# Nanobody mutations against a molybdopterin synthase sulfur carrier subunit

The target is the molybdopterin synthase sulfur carrier subunit from Planctomycetota.

Target sequence: MIRVEFYGIARARAGVAQVDIEAATLGAAVNLLGQKFPDLASECFQGQQLRSGYLANINGQQFTTDASHQLLDGDNLLILSADAGG

Starting nanobody, numbered sequentially along the chain: EVQLQASGGGFVQPGGSLRLSCAASGSTSITGIVGWFRQAPGKEREFVSAITDGSDPKSYYADSVKGRFTISRDNSKNTVYLQMNSLRAEDTATYYCAPLEELVRHPDDDYWGQGTQVTVSS

The two are predicted to dock like this:
Amino acid sequence: MIRVEFYGIARARAGVAQVDIEAATLGAAVNLLGQKFPDLASECFQGQQLRSGYLANINGQQFTTDASHQLLDGDNLLILSADAGG
Amino acid sequence: EVQLQASGGGFVQPGGSLRLSCAASGSTSITGIVGWFRQAPGKEREFVSAITDGSDPKSYYADSVKGRFTISRDNSKNTVYLQMNSLRAEDTATYYCAPLEELVRHPDDDYWGQGTQVTVSS
Repeated sequence: MIRVEFYGIARARAGVAQVDIEAATLGAAVNLLGQKFPDLASECFQGQQLRSGYLANINGQQFTTDASHQLLDGDNLLILSADAGG
Repeated sequence: EVQLQASGGGFVQPGGSLRLSCAASGSTSITGIVGWFRQAPGKEREFVSAITDGSDPKSYYADSVKGRFTISRDNSKNTVYLQMNSLRAEDTATYYCAPLEELVRHPDDDYWGQGTQVTVSS
């Protein structure tokens, strides 16, 4: 069970602050979230990937956009409107 | 459990600057990724910026603030800063800071504290 938390635009499009899902990778999570929340998918996702301008963070510890990134039971997934800065 | 305190808010005209501070209380070191979030009345809480830990920290910014805000970390003062330049009316909000790990430990709103108010108005 993965806990997904939404912020900003993603939260508005999902209509909830958080949801629990079963997914083994970030791409699988994005796919399930897109099926559950069509408005979220249209704004924030493209296929199994986050659109440009959005990042995932795993457990408050690691930013990623890699769809193959592994997720484990008990993980938290944050969906943020962000890019890497310099 | 680490509690961080945001401070440094105020009133400023459009185009002005402010520097916010985010500090841990007591002797606890700030570790991990620290993030800034903001919430204006009637809007969803949104991500502003984050900085990673370590000797070569990486910075992340929301598109709406990129190029105007700079996040930095001073481990000798156990403080994270958010330098806000070229402020706009749209930046008016209460600003909060937290370790991202604490957000996952405290998913409800009781962790965020009072924050610091930034008001940008002519």

All structures here are computer models, and every effect on binding is predicted from them rather than measured.

Trial 1. The mutation A50→L, in CDR2, has a strongly negative predicted effect. In the starting design, which is the first baseline, A50 rests against target F63. With leucine, no reliable binding pose emerges, suggesting too little room for a larger side chain beside that ring.

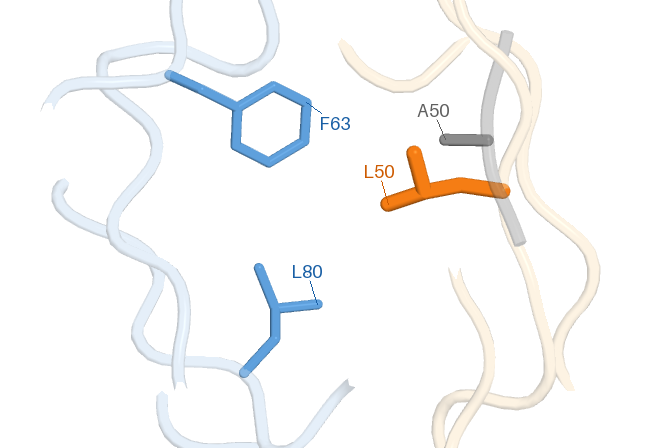
A50→L near target F63 and L80, with the old side chain gray, the new one orange and target residues blue. Here and below, any dashes link polar atoms that lie close in one sampled model; the description keeps to bonds found in a majority of the models.

Trial 2. For I33→G, in CDR1, the predicted effect is strongly negative. I33 packs against target Q61 and F63, whereas the glycine variant has no dependable placement. Removing the side chain probably takes away needed hydrophobic contact and may loosen the loop.

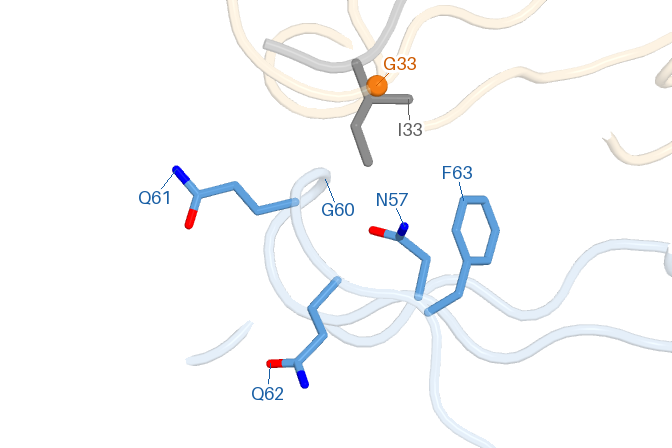
I33→G near target N57, G60, Q61, Q62 and F63.

Trial 3. A50→Y gives a strongly negative prediction. Alanine's contact with target F63 gives way to an uncertain pose. Aromatic rings can pack well together, but tyrosine, like leucine, appears too bulky here.

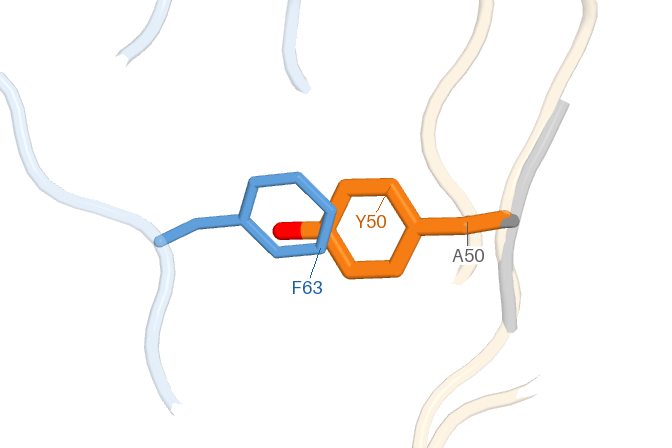
A50→Y beside target F63, with the variant laid onto the baseline pose.

Trial 4. Together, S59→R in CDR2 and D108→G in CDR3 have a positive predicted effect, and both enter the baseline. Neither original residue holds a steady target contact. R59 now makes a backbone-to-backbone hydrogen bond with target G85, G108 grazes target E5 and Q18, and binder K66 gains a salt bridge to target D83. Removing an aspartate near target E5 may ease charge repulsion, but neither mutation can be credited alone.

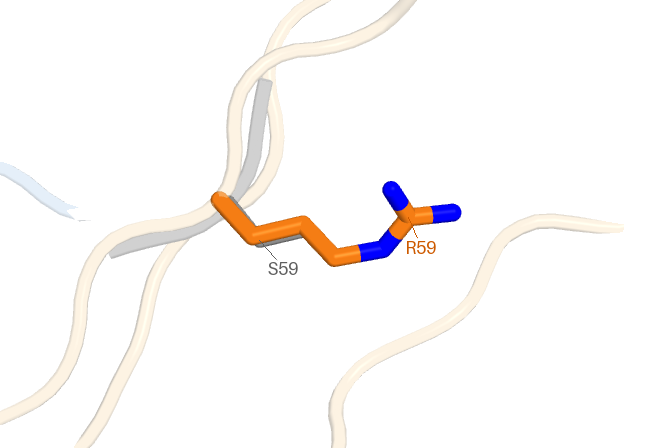
S59→R, with no target residue close enough to be drawn.

Trial 5. The predicted effect of L103→F, in CDR3, is negative. Leucine lightly touches target E5 and Y7, while phenylalanine finds no stable partner. Binder Y61 gains contact with target G85, and V104 with target L78. However, framework E44 loses its packing on target G8 and A12, and R45 its backbone hydrogen bond to target G8. The ring may disturb how the neighboring framework sits.

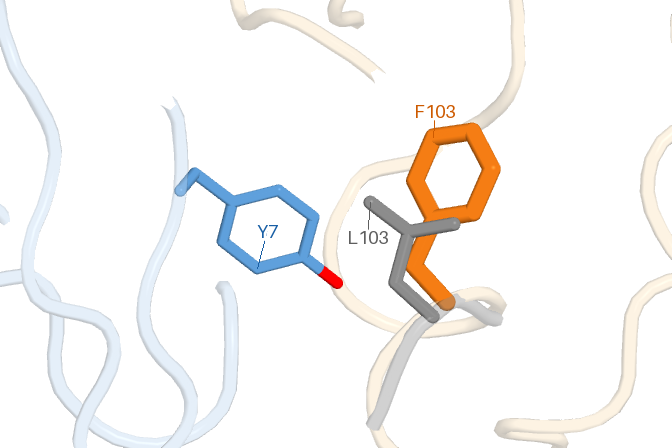
L103→F beside target Y7.

Trial 6. With A50→G, the predicted effect is positive, and glycine joins the baseline. Position 50 gives up its contact with target F63, and framework F47 now packs against that ring. Binder Y61 also meets target G85, and K66 hydrogen-bonds to the backbone of target A84. Given the results for leucine and tyrosine, removing the methyl group plausibly makes room for a closer fit.

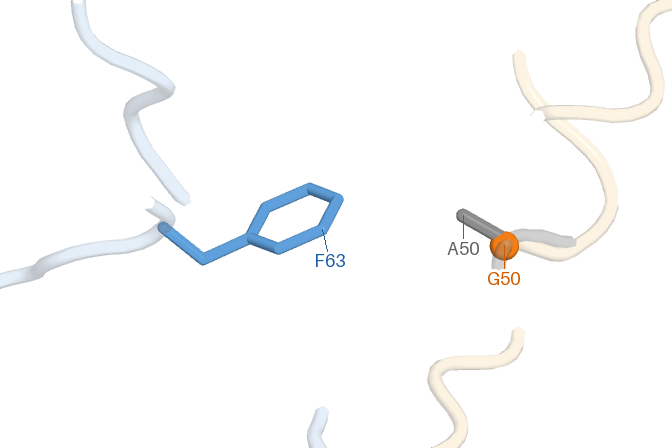
A50→G beside target F63.

Trial 7. L100→V, in CDR3, has a negative predicted effect. Leucine spans target G60 and F63, but the shorter valine reaches only G60. Binder Y60 gains contact with target G85, while R59 and Y61 lose theirs and K66 loses its hydrogen bond to target A84. Reaching target F63 may help hold the wider interface in place.

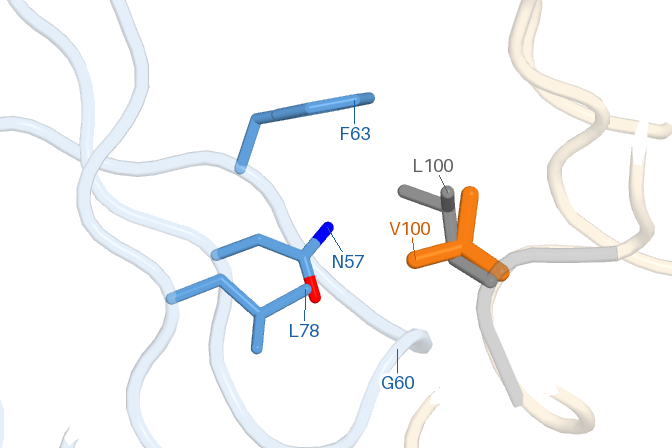
L100→V near target N57, G60, F63 and L78.

Trial 8. Applied to the baseline that now carries G50, L103→F has a strongly negative predicted effect. Leucine's light contact with target E5 and Y7 again disappears. This time binder F47 separates from target F63, and E101 from target G60. The secondary losses differ from those in trial 5, but the ring seems to fit poorly in both backgrounds.

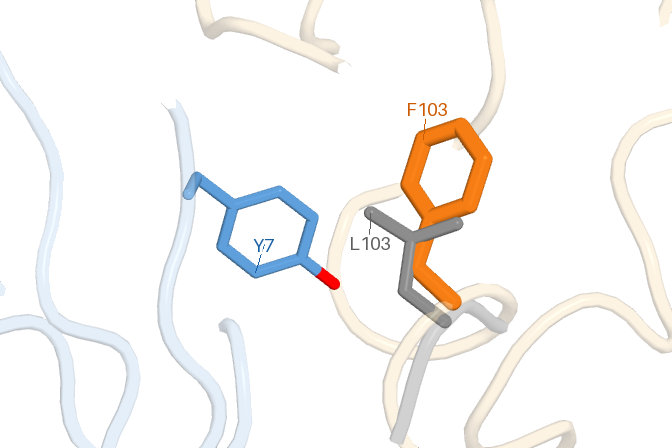
L103→F in the G50 background, beside target Y7.

Trial 9. Combining I33→M with G108→K yields a strongly negative prediction. M33 keeps isoleucine's contact with target F63 but not with Q61, and K108 lacks even glycine's slight contact with target Q18. Binder W112 gains target Y7 as a partner, while E101 loses target G60. Either mutation, or both, could be responsible.

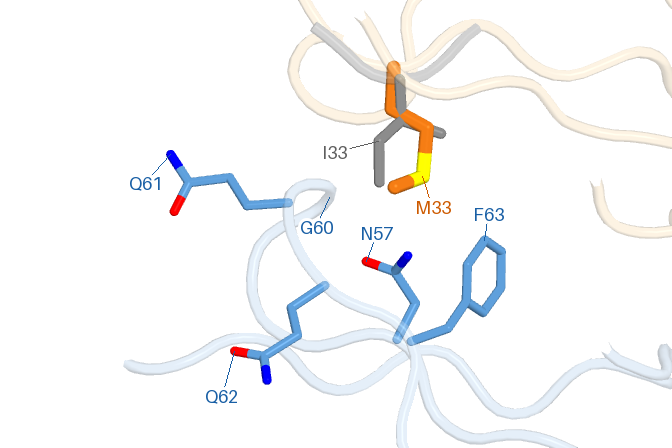
I33→M near target N57, G60, Q61, Q62 and F63.

Trial 10. The predicted effect of I33→W is strongly negative. Isoleucine's packing on target Q61 and F63 is replaced by a complex that cannot be modelled with confidence. Since glycine also fares badly, the site seems to need a side chain of intermediate size.

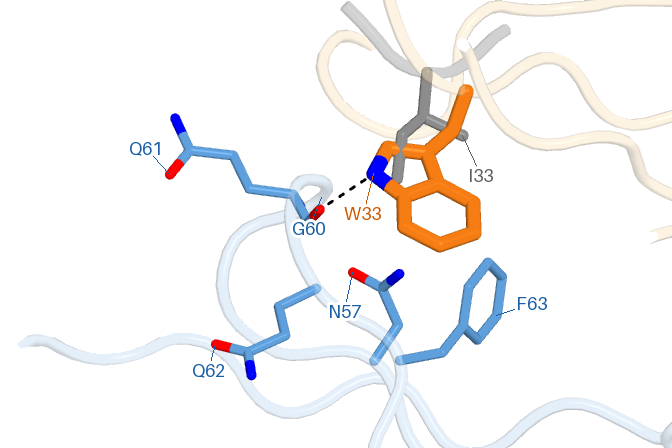
I33→W near target N57, G60, Q61, Q62 and F63.

Trial 11. For the CDR3 pair L100→R and P107→V, the prediction is strongly negative. In the baseline, L100 packs on target G60 and F63, and P107 brushes target R3, E5 and Q18. The variant has no reliable pose. Placing a charge at a nonpolar contact and removing proline's backbone constraint are both plausible causes, and this trial does not separate them.

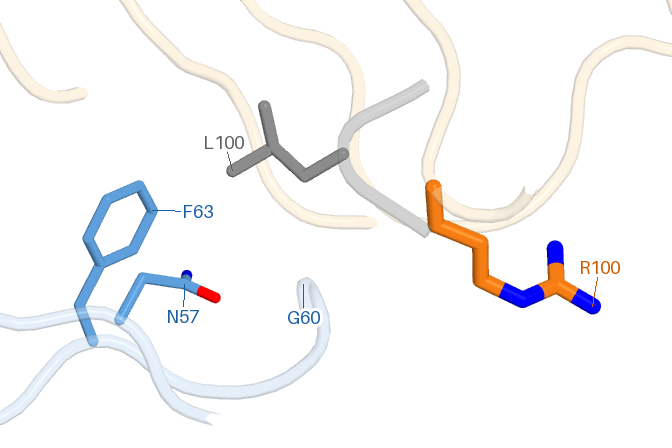
L100→R near target N57, G60 and F63, with the variant laid onto the baseline pose.

Trial 12. I33→Y has a strongly negative predicted effect. No trustworthy pose remains to replace isoleucine's contacts with target Q61 and F63. As with tryptophan, a broad ring probably cannot fit where the compact, branched side chain sits.

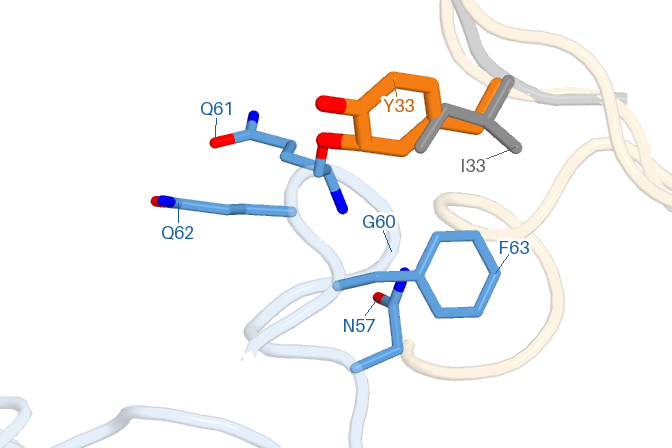
I33→Y near target N57, G60, Q61, Q62 and F63.

Trial 13. For G108→T, the predicted effect is positive, and the baseline now carries threonine. Glycine only skims target Q18, whereas threonine packs against target E5, A17 and Q18 and hydrogen-bonds to Q18. Binder V104 gains contact with target L78, although E101 loses a hydrogen bond to target Q61. A small, uncharged side chain with both methyl and hydroxyl groups appears well suited to this partly polar surface.

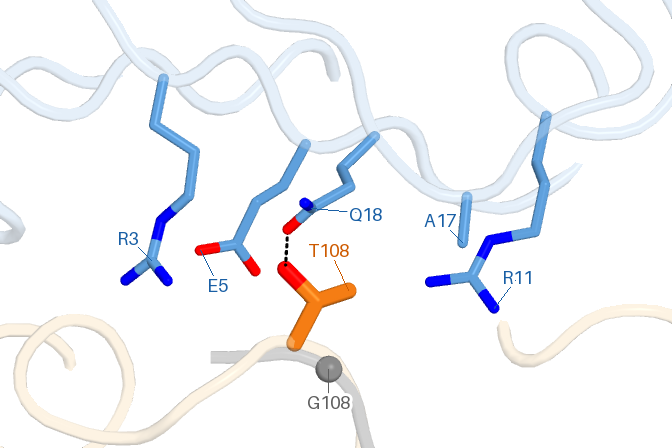
G108→T near target R3, E5, R11, A17 and Q18.

Trial 14. L103→Q gives a strongly negative prediction. Leucine makes only marginal contact with target Y7, yet the glutamine variant has no well-defined pose. That contact hardly explains so large an effect, and leucine may instead help to shape CDR3.

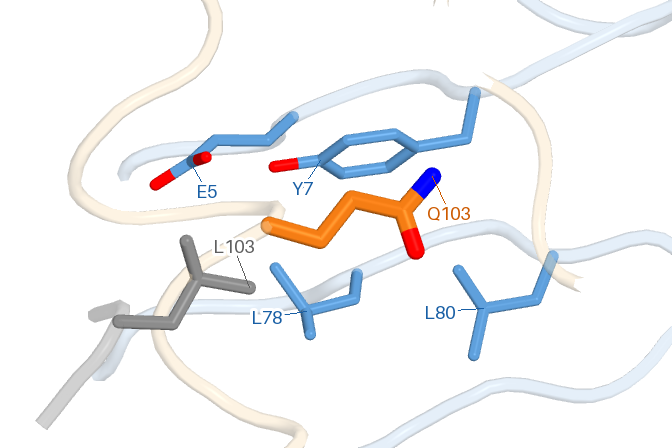
L103→Q near target E5, Y7, L78 and L80, with the variant laid onto the baseline pose.

Trial 15. The predicted effect of E101→D, in CDR3, is essentially neutral, and the baseline keeps glutamate. E101 packs on target G60 and Q61, while the shorter aspartate only grazes target N59 and G60. Binder Y60 also loses contact with target D83. Glutamate's extra reach apparently contributes little.

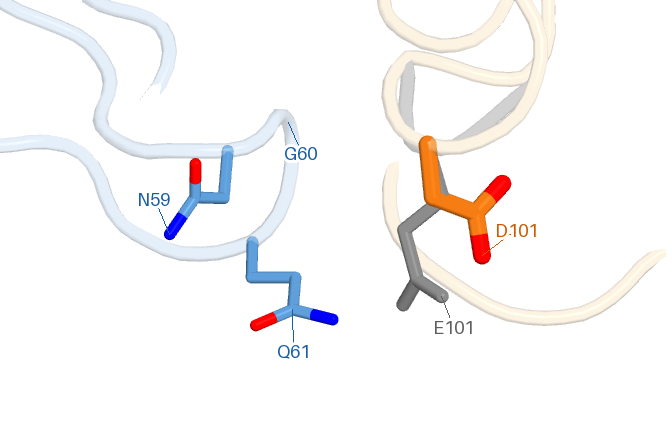
E101→D near target N59, G60 and Q61.

Trial 16. Made together, L100→F and E101→M have a negative predicted effect. F100 keeps leucine's contacts with target G60 and F63 and adds target N57, L78 and L80. M101 packs on target G60 and Q61, as glutamate does, and binder Y60 loses contact with target D83. The broader packing does not explain the decline, which could stem from crowding at 100 or loss of the charge at 101.

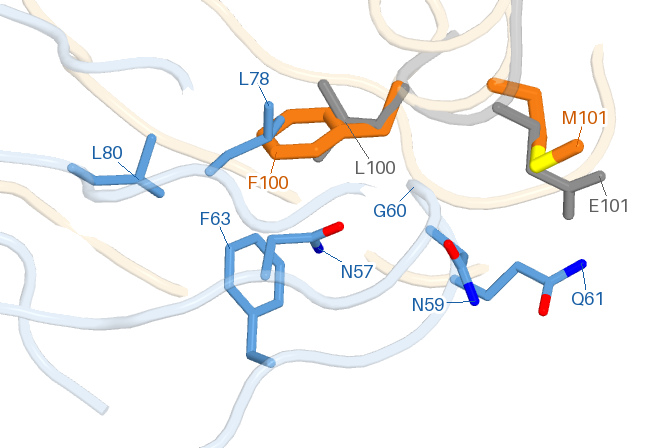
L100→F and E101→M near target N57, N59, G60, Q61, F63, L78 and L80.

Trial 17. With L100→S, the predicted effect is strongly negative. Where leucine packs on target G60 and F63, serine only brushes F63, and the nanobody adopts a different pose. Together with the valine result, this suggests that leucine's length and nonpolar surface help set the binding orientation.

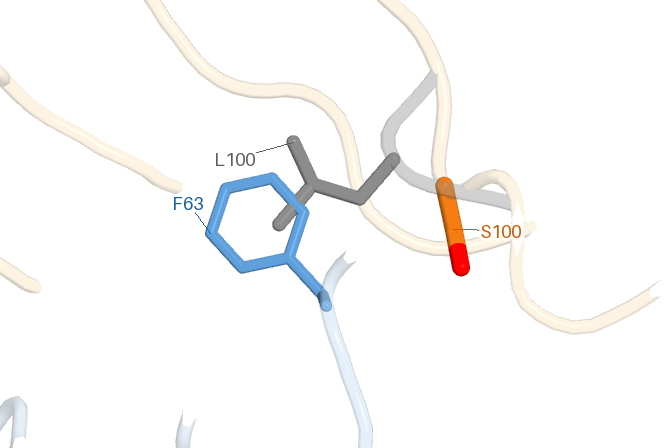
L100→S beside target F63, with the baseline binder laid onto the new pose.

Trial 18. The prediction for L103→Y is strongly negative. Leucine only just meets target Y7, whereas tyrosine hydrogen-bonds to it and packs on target Y7 and L78. Binder E44 and K66 gain salt bridges to target R11 and D83, respectively, and E101 regains its hydrogen bond to target Q61. As in trial 5, though, E44 loses its packing on target G8 and A12, and R45 its backbone hydrogen bond to target G8. These framework losses may outweigh the gains.

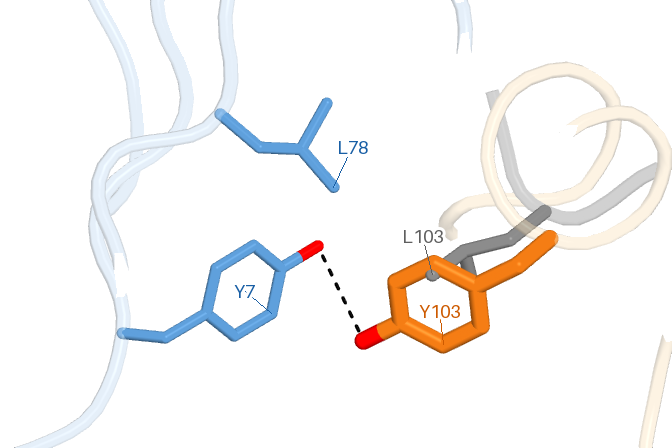
L103→Y near target Y7 and L78.

The best design is the baseline from trial 13, which differs from the start by A50→G, S59→R and D108→T. Its predicted improvement over the start is large, and its interface is modelled with confidence.

Final nanobody: EVQLQASGGGFVQPGGSLRLSCAASGSTSITGIVGWFRQAPGKEREFVSGITDGSDPKRYYADSVKGRFTISRDNSKNTVYLQMNSLRAEDTATYYCAPLEELVRHPTDDYWGQGTQVTVSS

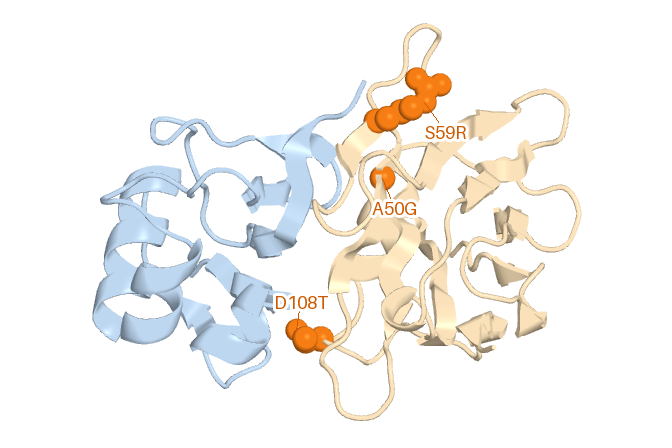
The final complex, with the target pale blue, the binder pale orange and side chains that differ from the start as orange spheres.

The predictions favor a closely fitted hydrophobic cluster around target F63, formed by binder I33, F47, Y60 and L100. They favor isoleucine at 33, leucine at 100 and glycine at 50, which appears to leave room for F47. In CDR3, they also favor threonine at 108, against target E5, A17 and Q18, and leucine at 103, despite its slight direct contact. Position 101 accepts either acidic residue.

Other modelled contacts flank this cluster, though they are not tested individually. Binder F37, E44 and R45 meet target Y7, G8, R11 and A12, while R59, Y60, Y61 and K66 engage target D83 to G85, largely through its backbone. Binder V104 packs on target N59, N76 and L78, and D109 forms a salt bridge with target R11.

The predictions disfavor bulk at binder position 50, glycine or large rings at 33, shorter side chains at 100, and aromatic residues or glutamine at 103. They also caution against new side-chain contacts that come at the cost of existing framework packing and backbone hydrogen bonds.